Q: A lone tryptophan sits among the exposed aromatic rings of the cold shock-like protein CspA from Bordetella parapertussis. How does a nanobody meet that surface?

The target is: METGVVKWFNAEKGYGFITPEAGGKDLFAHFSEIQANGFKSLEENQRVSFVTAMGPKGPQATKIQIL

The starting nanobody is: QVQLVESGGGLVQAGGSLRLSCAASGRTFNILAMGWYRQAPGKQRELVAAIYWDGSTLYGDFVKGRFTISRGNAKNTVYLQMNSLSVEDTAVYYCAADDWEKVLRGGRPTSLFYYWGQGTQVTVSS

A: All structures here are computed models, and all binding outcomes are predictions drawn from them, not measurements. Numbering runs sequentially along each chain, without an antibody scheme. The binder's CDR3 loop sets Arg108 and Pro109 against that tryptophan, target Trp8, while its Trp100, Val103 and Leu104 gather around target Phe28. CDR2 covers target His30 and Phe31.

Q: Does binding rise with threonine in place of the binder's Arg108 and serine in place of Thr110?

A: No, predicted binding stays flat, so the starting design remains the current lead. Thr108 only grazes target Trp8, giving up arginine's packing there and its salt bridge to target Glu44. The backbone hydrogen bond at binder position 110 moves from target Lys13 to Asn10. That salt bridge seems dispensable.

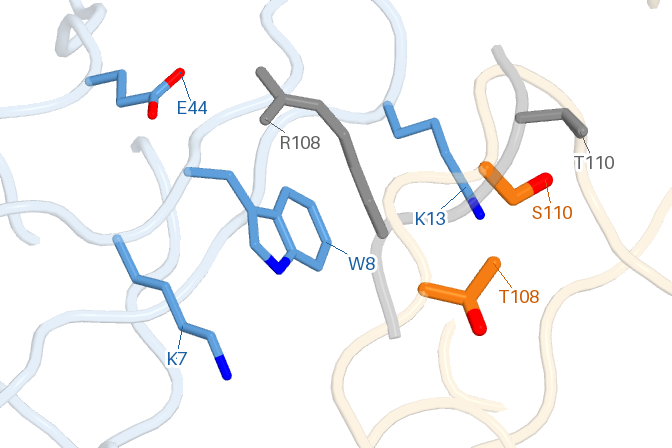
Threonine in place of Arg108 and serine in place of Thr110, with old side chains gray, new ones orange, and target Lys7, Trp8, Lys13 and Glu44 blue. These views use one predicted model apiece and draw its polar contacts as dashes; some don't hold up in repeat predictions, and the text doesn't count them.

Q: Is a variant with tyrosine in place of Leu104 and glycine in place of Leu112 likely to gain or lose affinity?

A: Likely to lose a great deal. Leu104 rests against target Phe17, Phe28 and Lys57, and Leu112 makes a backbone hydrogen bond to target Lys13. The variant has no reliable modeled placement, and neither swap can be singled out.

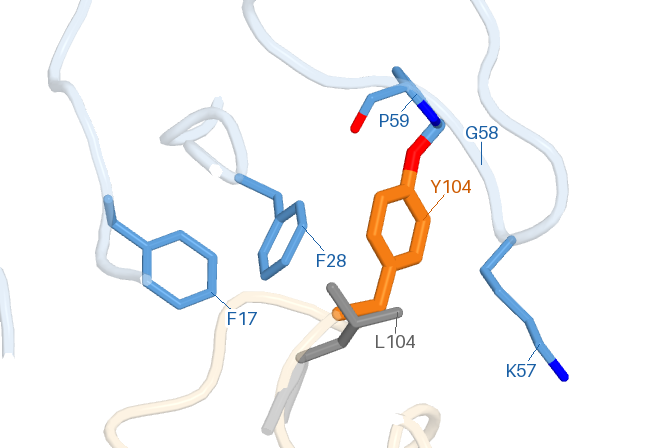
Tyrosine in place of Leu104, near target Phe17, Phe28 and Lys57.

Q: Does tyrosine in place of Trp53, with asparagine in place of Gly107, improve or worsen binding?

A: It improves predicted binding, and this becomes the current lead. Tyr53 keeps the packing against target Phe28, His30 and Pro56 and adds a hydrogen bond to target Gln60, plausibly through its hydroxyl. Asn107, like glycine, only brushes target Trp8, though binder Gly106 gains a backbone hydrogen bond there. Either swap could be responsible.

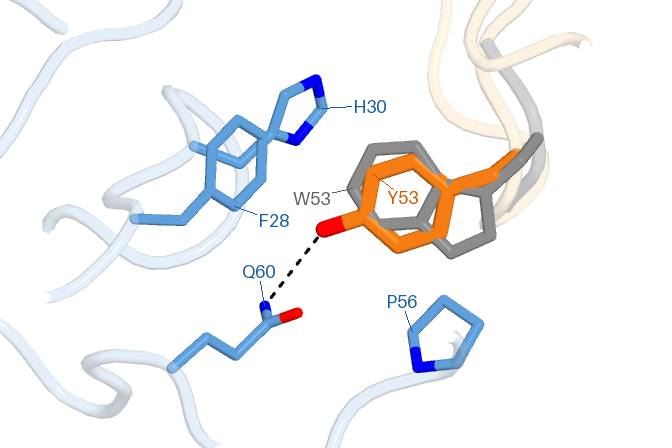
Tyrosine in place of Trp53, with target Phe28, His30, Pro56 and Gln60.

Q: What's leucine in place of Tyr52 likely to do to binding?

A: Likely diminish it sharply. This CDR2 tyrosine hydrogen-bonds to the backbone of target Lys13 and lies against target His30 and Phe31. With leucine, no dependable complex emerges, perhaps because it offers neither a flat ring nor a polar group.

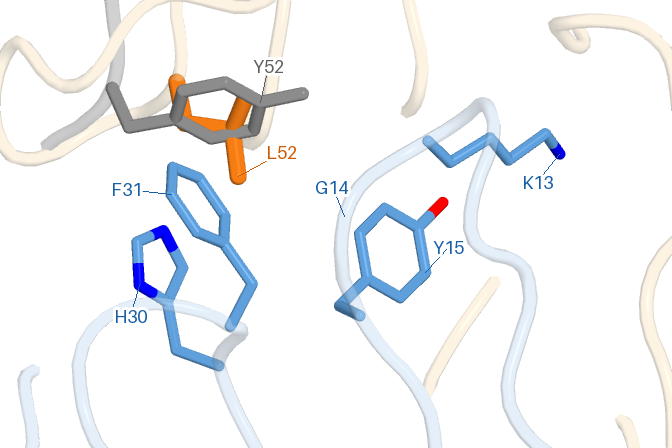
Leucine in place of Tyr52, near target Lys13, His30 and Phe31.

Q: What would you expect from serines in place of Phe29 and Asn30, tryptophan in place of Tyr53 and threonine in place of Arg108?

A: Probably weaker binding. In CDR1, position 29 still skims target Lys57, but Ser30 drops asparagine's hydrogen bond to it. Trp53 gives up the bond to target Gln60, and Thr108 loses target Glu44 and most contact with Trp8. New contacts elsewhere apparently fail to compensate.

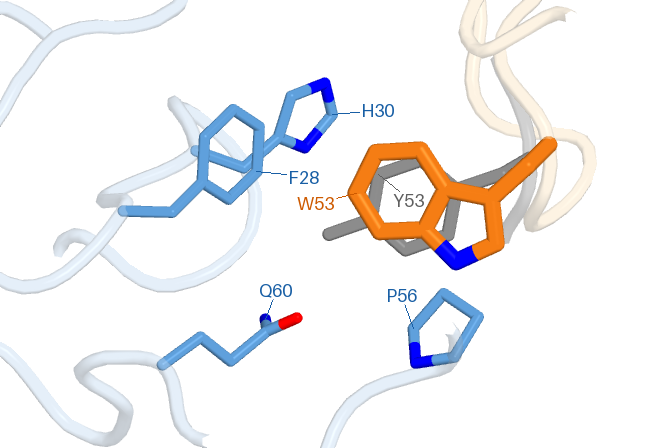
Tryptophan in place of Tyr53, with target Phe28, His30, Pro56 and Gln60.

Q: Does binding rise with isoleucine in place of Arg108 and valine in place of Phe113?

A: No, it is predicted to fall steeply, with no trustworthy pose. In the current lead, Arg108 meets target Trp8 and Glu44, and Phe113 leans on target Lys13. Since an earlier variant tolerates losing the arginine, suspicion falls on removing the ring or introducing isoleucine specifically.

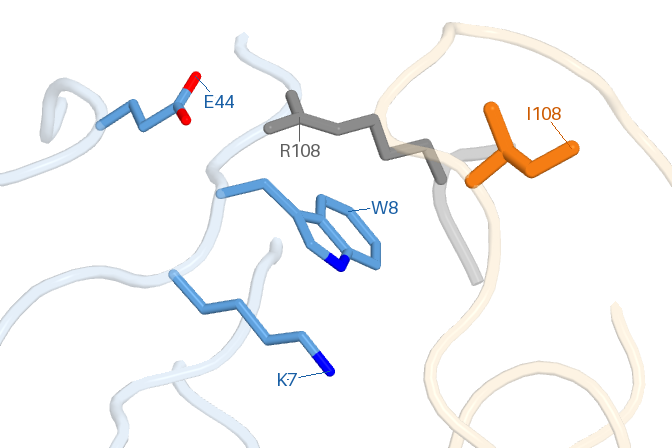
Isoleucine in place of Arg108, near target Lys7, Trp8 and Glu44.

Q: Is tyrosine in place of Trp100 likely to gain or lose affinity?

A: Likely to lose it heavily. Trp100 lies against target Phe28, Pro56 and Lys57, and the variant cannot be placed with confidence. Tryptophan's broad double ring may span this patch in a way a single ring cannot.

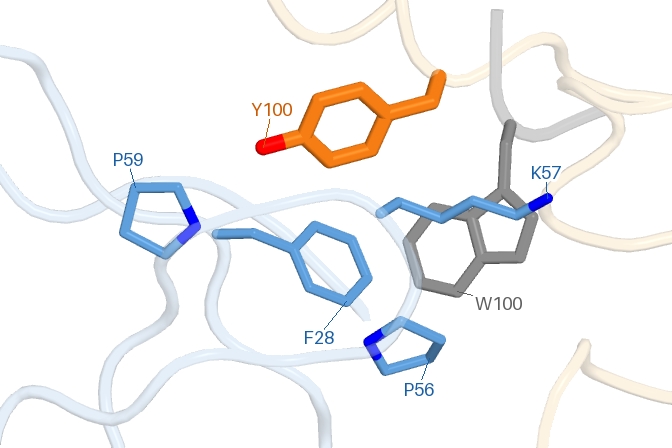
Tyrosine in place of Trp100, beside target Phe28, Pro56 and Lys57.

Q: Does valine in place of Thr57, with lysine in place of Pro109, improve or worsen binding?

A: It worsens it in the prediction. Binder position 57 hardly reaches target Phe31 either way. Pro109 nestles among target Trp8, Asn10, Lys13 and Tyr15, whereas lysine keeps only Trp8 and adds a salt bridge to target Glu44. The charge pair may not repay the loss of proline's compact fit, though valine could also contribute.

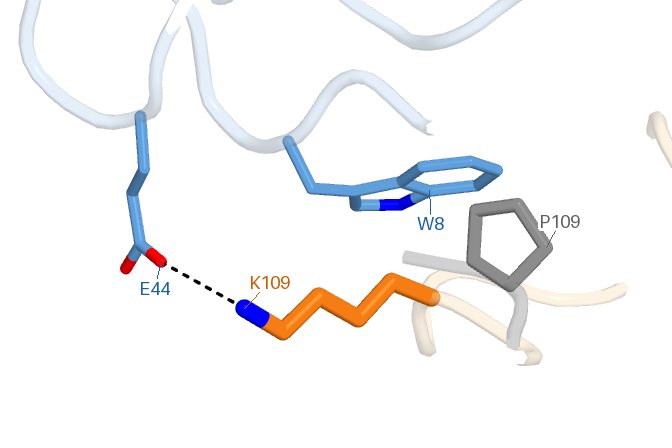
Lysine in place of Pro109, near target Trp8 and Glu44, with the old binder laid onto the new pose.

Q: What's glutamine in place of Asn107 likely to do to binding?

A: Likely nothing, so asparagine stays. Both amides only graze target Trp8, and the extra length finds no new partner.

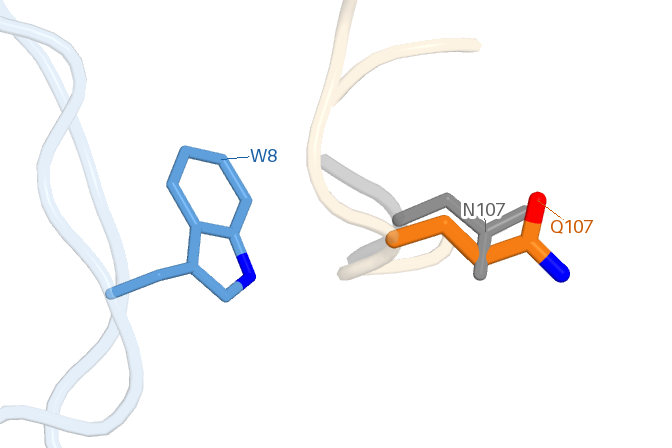
Glutamine in place of Asn107, beside target Trp8.

Q: What would you expect glycine in place of Leu112 to do by itself?

A: Probably strengthen binding, and this variant becomes the current lead. The backbone hydrogen bond to target Lys13 persists, so the contacts don't explain the gain; glycine may let the loop settle more easily. This also points to Tyr104 as the trouble in the earlier pairing.

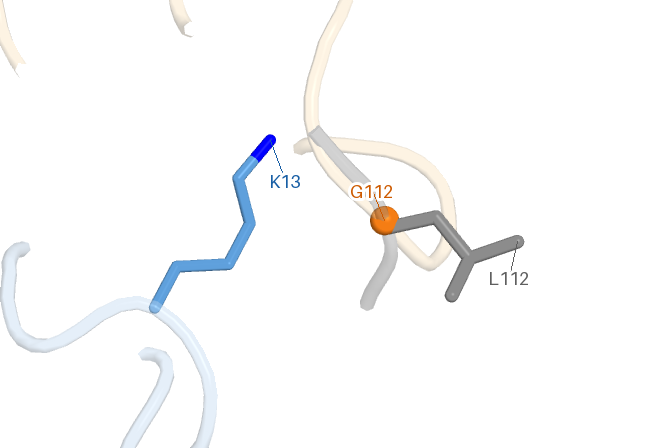
Glycine in place of Leu112, beside target Lys13.

Q: Does binding rise with glutamate in place of Asp54 and phenylalanine in place of Trp100?

A: No, predicted binding drops sharply, and no reliable complex forms. Asp54 hydrogen-bonds to target Ser32, while Trp100 covers target Phe28, Pro56 and Lys57. Shrinking that ring echoes the tyrosine result, but the longer acid may hurt too.

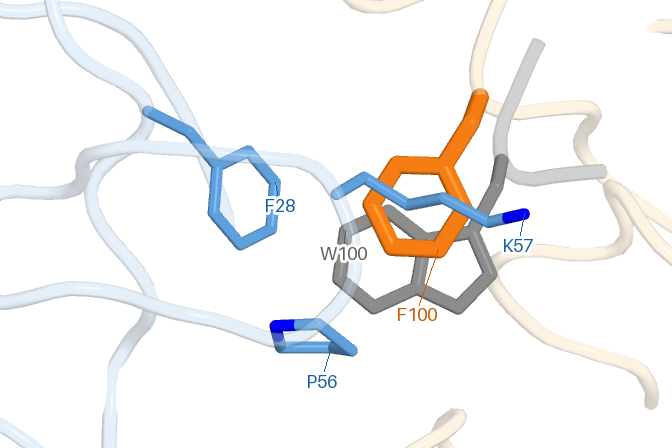
Phenylalanine in place of Trp100, with target Phe28, Pro56 and Lys57.

Q: Is a variant with serines in place of Phe29, Asn30 and Arg108, plus histidine in place of Tyr52, likely to gain or lose affinity?

A: Likely to gain, and all four swaps carry forward. His52 preserves tyrosine's bond to the target Lys13 backbone and its packing against target His30 and Phe31, and adds a hydrogen bond to His30. Ser108 trades target Trp8 and Glu44 for hydrogen bonds to target Lys13 and Tyr15. The CDR1 serines largely release target Lys57. A polar ring seems to suit position 52, although credit can't be assigned separately.

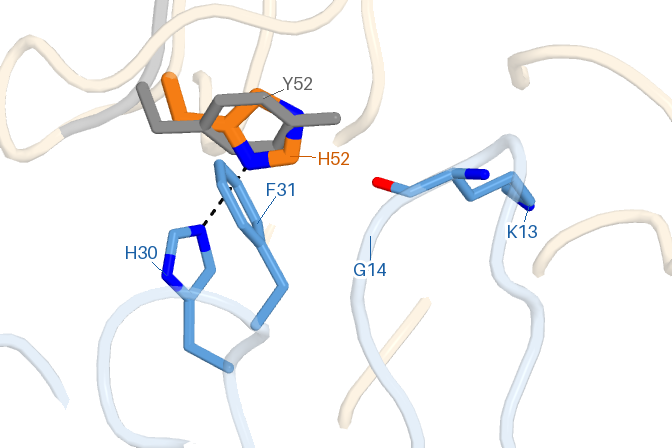
Histidine in place of Tyr52, near target Lys13, His30 and Phe31.

Q: Does tryptophan in place of Leu104 improve or worsen binding?

A: It greatly worsens predicted binding, leaving the pose uncertain. Leu104 fits against target Phe17 and Lys57 in the current lead, and a bulky, rigid ring may be too much for that spot.

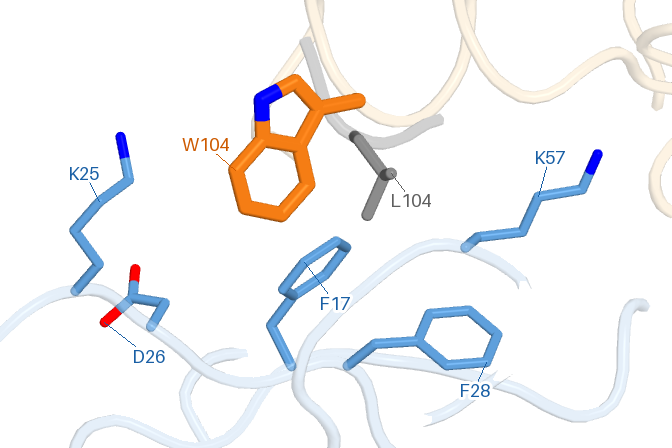
Tryptophan in place of Leu104, among target Phe17, Asp26, Phe28 and Lys57.

Q: What are histidine in place of Asp54, glutamines in place of Asp98 and Trp100, and aspartate in place of Phe113 likely to do?

A: Likely diminish binding severely, with no convincing placement. Asp98 forms a salt bridge with target Lys13 and a hydrogen bond with target Tyr15. The variant removes that charge while replacing the binder's partner for target Ser32 and its rings against target Phe28 and Lys13, so the cause can't be isolated.

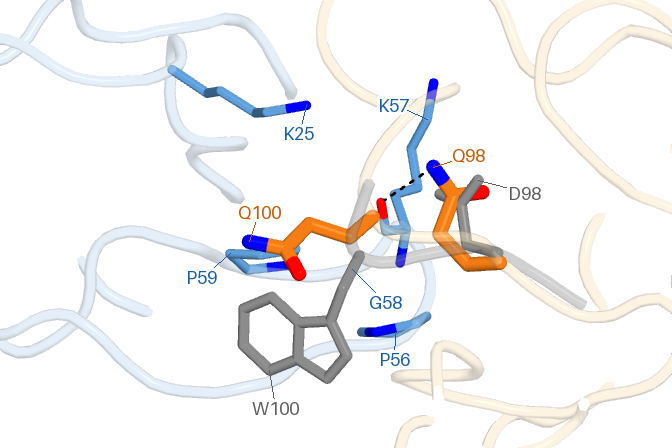
Glutamines in place of Asp98 and Trp100, near target Lys25, Pro56 and Lys57, with the old binder laid onto the new pose.

Q: What would you expect from tyrosine in place of Pro109?

A: Probably much weaker binding. Pro109 now makes a backbone hydrogen bond to target Lys13, and the variant finds no settled pose. Proline may hold a turn of CDR3 that larger, less constrained residues disturb, which would fit the lysine variant too.

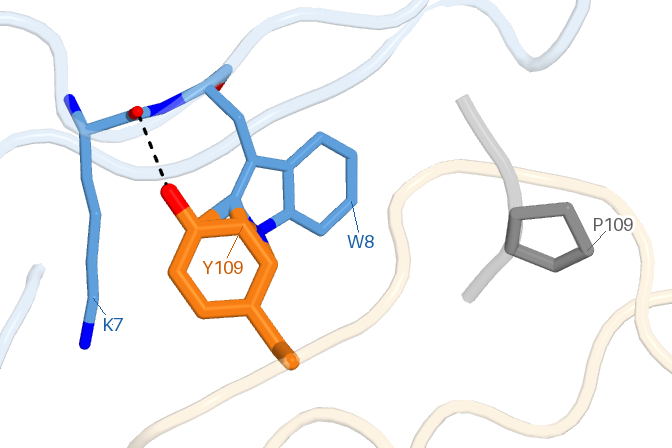
Tyrosine in place of Pro109, near target Lys7 and Trp8, with the old binder laid onto the new pose.

Q: Does binding rise with tryptophan in place of Ser108?

A: No, it is predicted to fall a long way. Tryptophan gains packing against target Trp8 and Phe17 but forfeits serine's hydrogen bonds to target Lys13 and Tyr15. Binder His52 and Tyr53 also lose contacts around target His30 and Phe31, suggesting that the bulk shifts the whole nanobody.

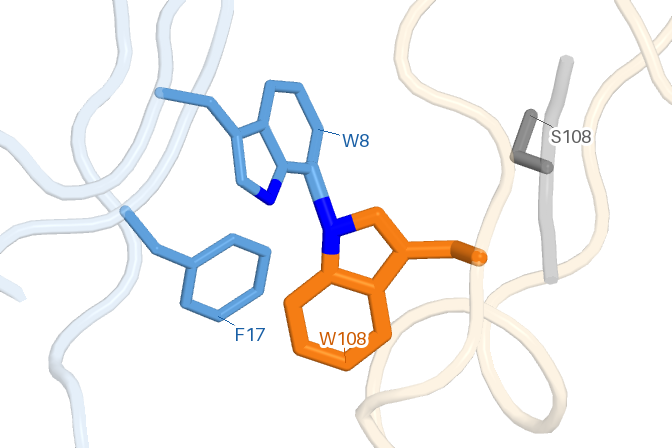
Tryptophan in place of Ser108, beside target Trp8 and Phe17, with the old binder laid onto the new pose.

Q: Is aspartate in place of Gly106 likely to gain or lose affinity?

A: Likely to gain, making this the current lead. Neither residue holds a lasting target contact, so the effect looks indirect. Neighboring Asn107 gains packing against target Lys7 and a backbone hydrogen bond to target Trp8, and binder Asp98 settles against target Tyr15. The loop may be rearranging favorably, despite Ser108 and Pro109 losing their bonds to target Lys13.

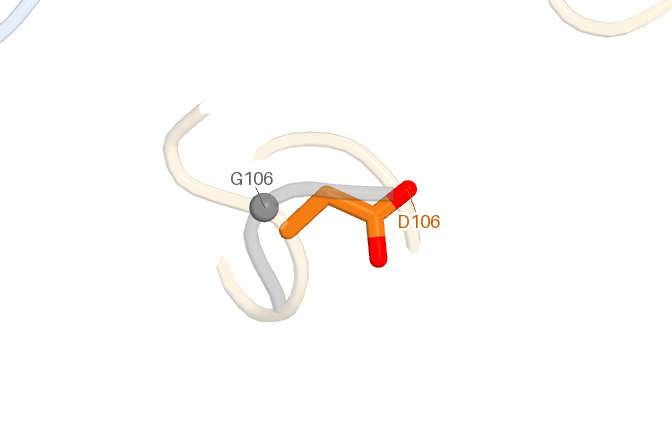
Aspartate in place of Gly106, with no target residue close enough to draw.

Q: Take tryptophan in place of Tyr53, tyrosine in place of Leu104, glycine in place of Asn107 and leucine in place of Gly112. Does that improve or worsen binding?

A: It worsens predicted binding by a wide margin. Gly107 keeps a backbone bond to target Trp8 but loses asparagine's packing against target Lys7 and Phe17 and its side-chain bonds to Trp8 and Asp26. The other swapped positions keep their partners, and Trp53 even adds target Phe28. Losing asparagine is the most visible change, but earlier variants also cast doubt on Tyr104 and Leu112.

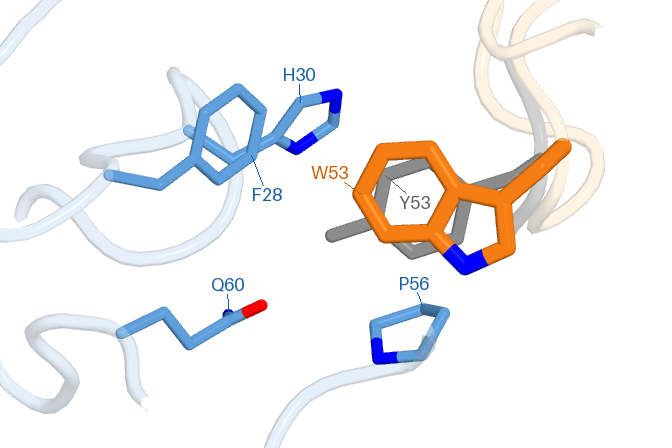
Tryptophan in place of Tyr53, near target Phe28, His30, Pro56 and Gln60.

Q: What are serine in place of Thr110 and alanine in place of Tyr114 likely to do?

A: Likely enhance binding slightly, and both are kept. Neither position steadily touches the target, before or after. Binder Pro109 gains a backbone hydrogen bond to target Asn10 as Gly112 loses its own to target Lys13, which doesn't clearly explain the small gain.

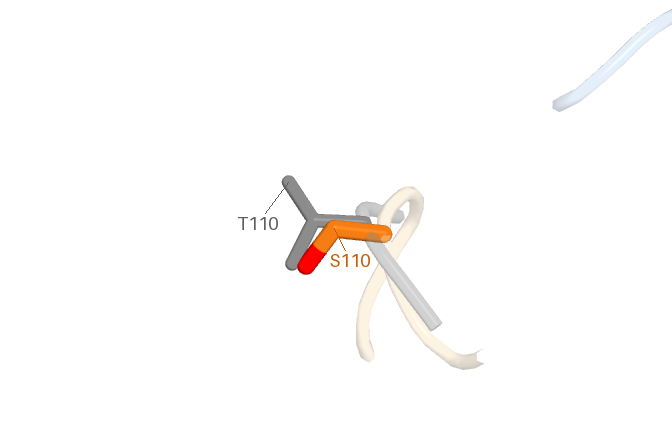
Serine in place of Thr110, with no target residue close enough to draw.

Q: Which design comes out best overall?

A: That one, with a confidently modeled interface and far better predicted binding than the start. It carries Ser29, Ser30, His52, Tyr53, Asp106, Asn107, Ser108, Ser110, Gly112 and Ala114.

Its sequence is: QVQLVESGGGLVQAGGSLRLSCAASGRTSSILAMGWYRQAPGKQRELVAAIHYDGSTLYGDFVKGRFTISRGNAKNTVYLQMNSLSVEDTAVYYCAADDWEKVLRDNSPSSGFAYWGQGTQVTVSS

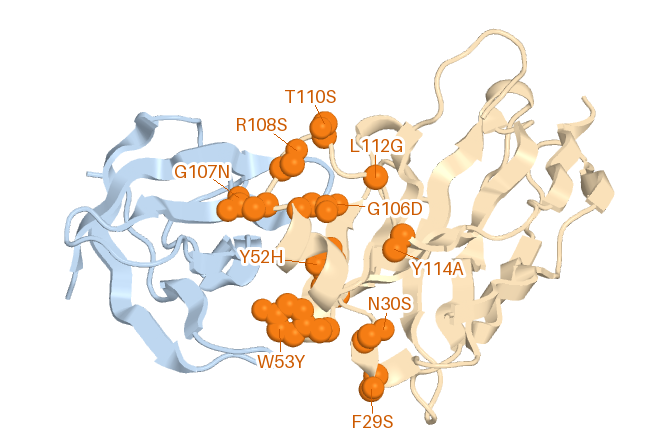
The whole final complex, with the target pale blue, the binder pale orange and side chains that differ from the start as orange spheres.

Q: So what does this target want from a binder?

A: The predictions favor closely fitted hydrophobic cover for its aromatic face. That means binder tryptophan at 100 against target Phe28, Pro56 and Lys57, with aliphatic Val103 and Leu104 over target Phe17 and Phe28. In CDR2, they favor rings that also hydrogen-bond: histidine or tyrosine at 52 beside target His30 and Phe31, and tyrosine at 53 reaching target Gln60.

Around that core, the favored binder keeps Asp54 at target Ser32, Asp98 at target Tyr15 and Phe113 at target Lys13, though none is tested alone. Near target Trp8 it has Asp106, a hydrogen-bonding Asn107, a small Ser108 and a rigid Pro109, with glycine further along at 112.

The predictions disfavor smaller rings at binder position 100, leucine at 52, and bulky aromatics at 104, 108 or 109. Even on a target this rich in rings, an added ring seems useful only where it fits.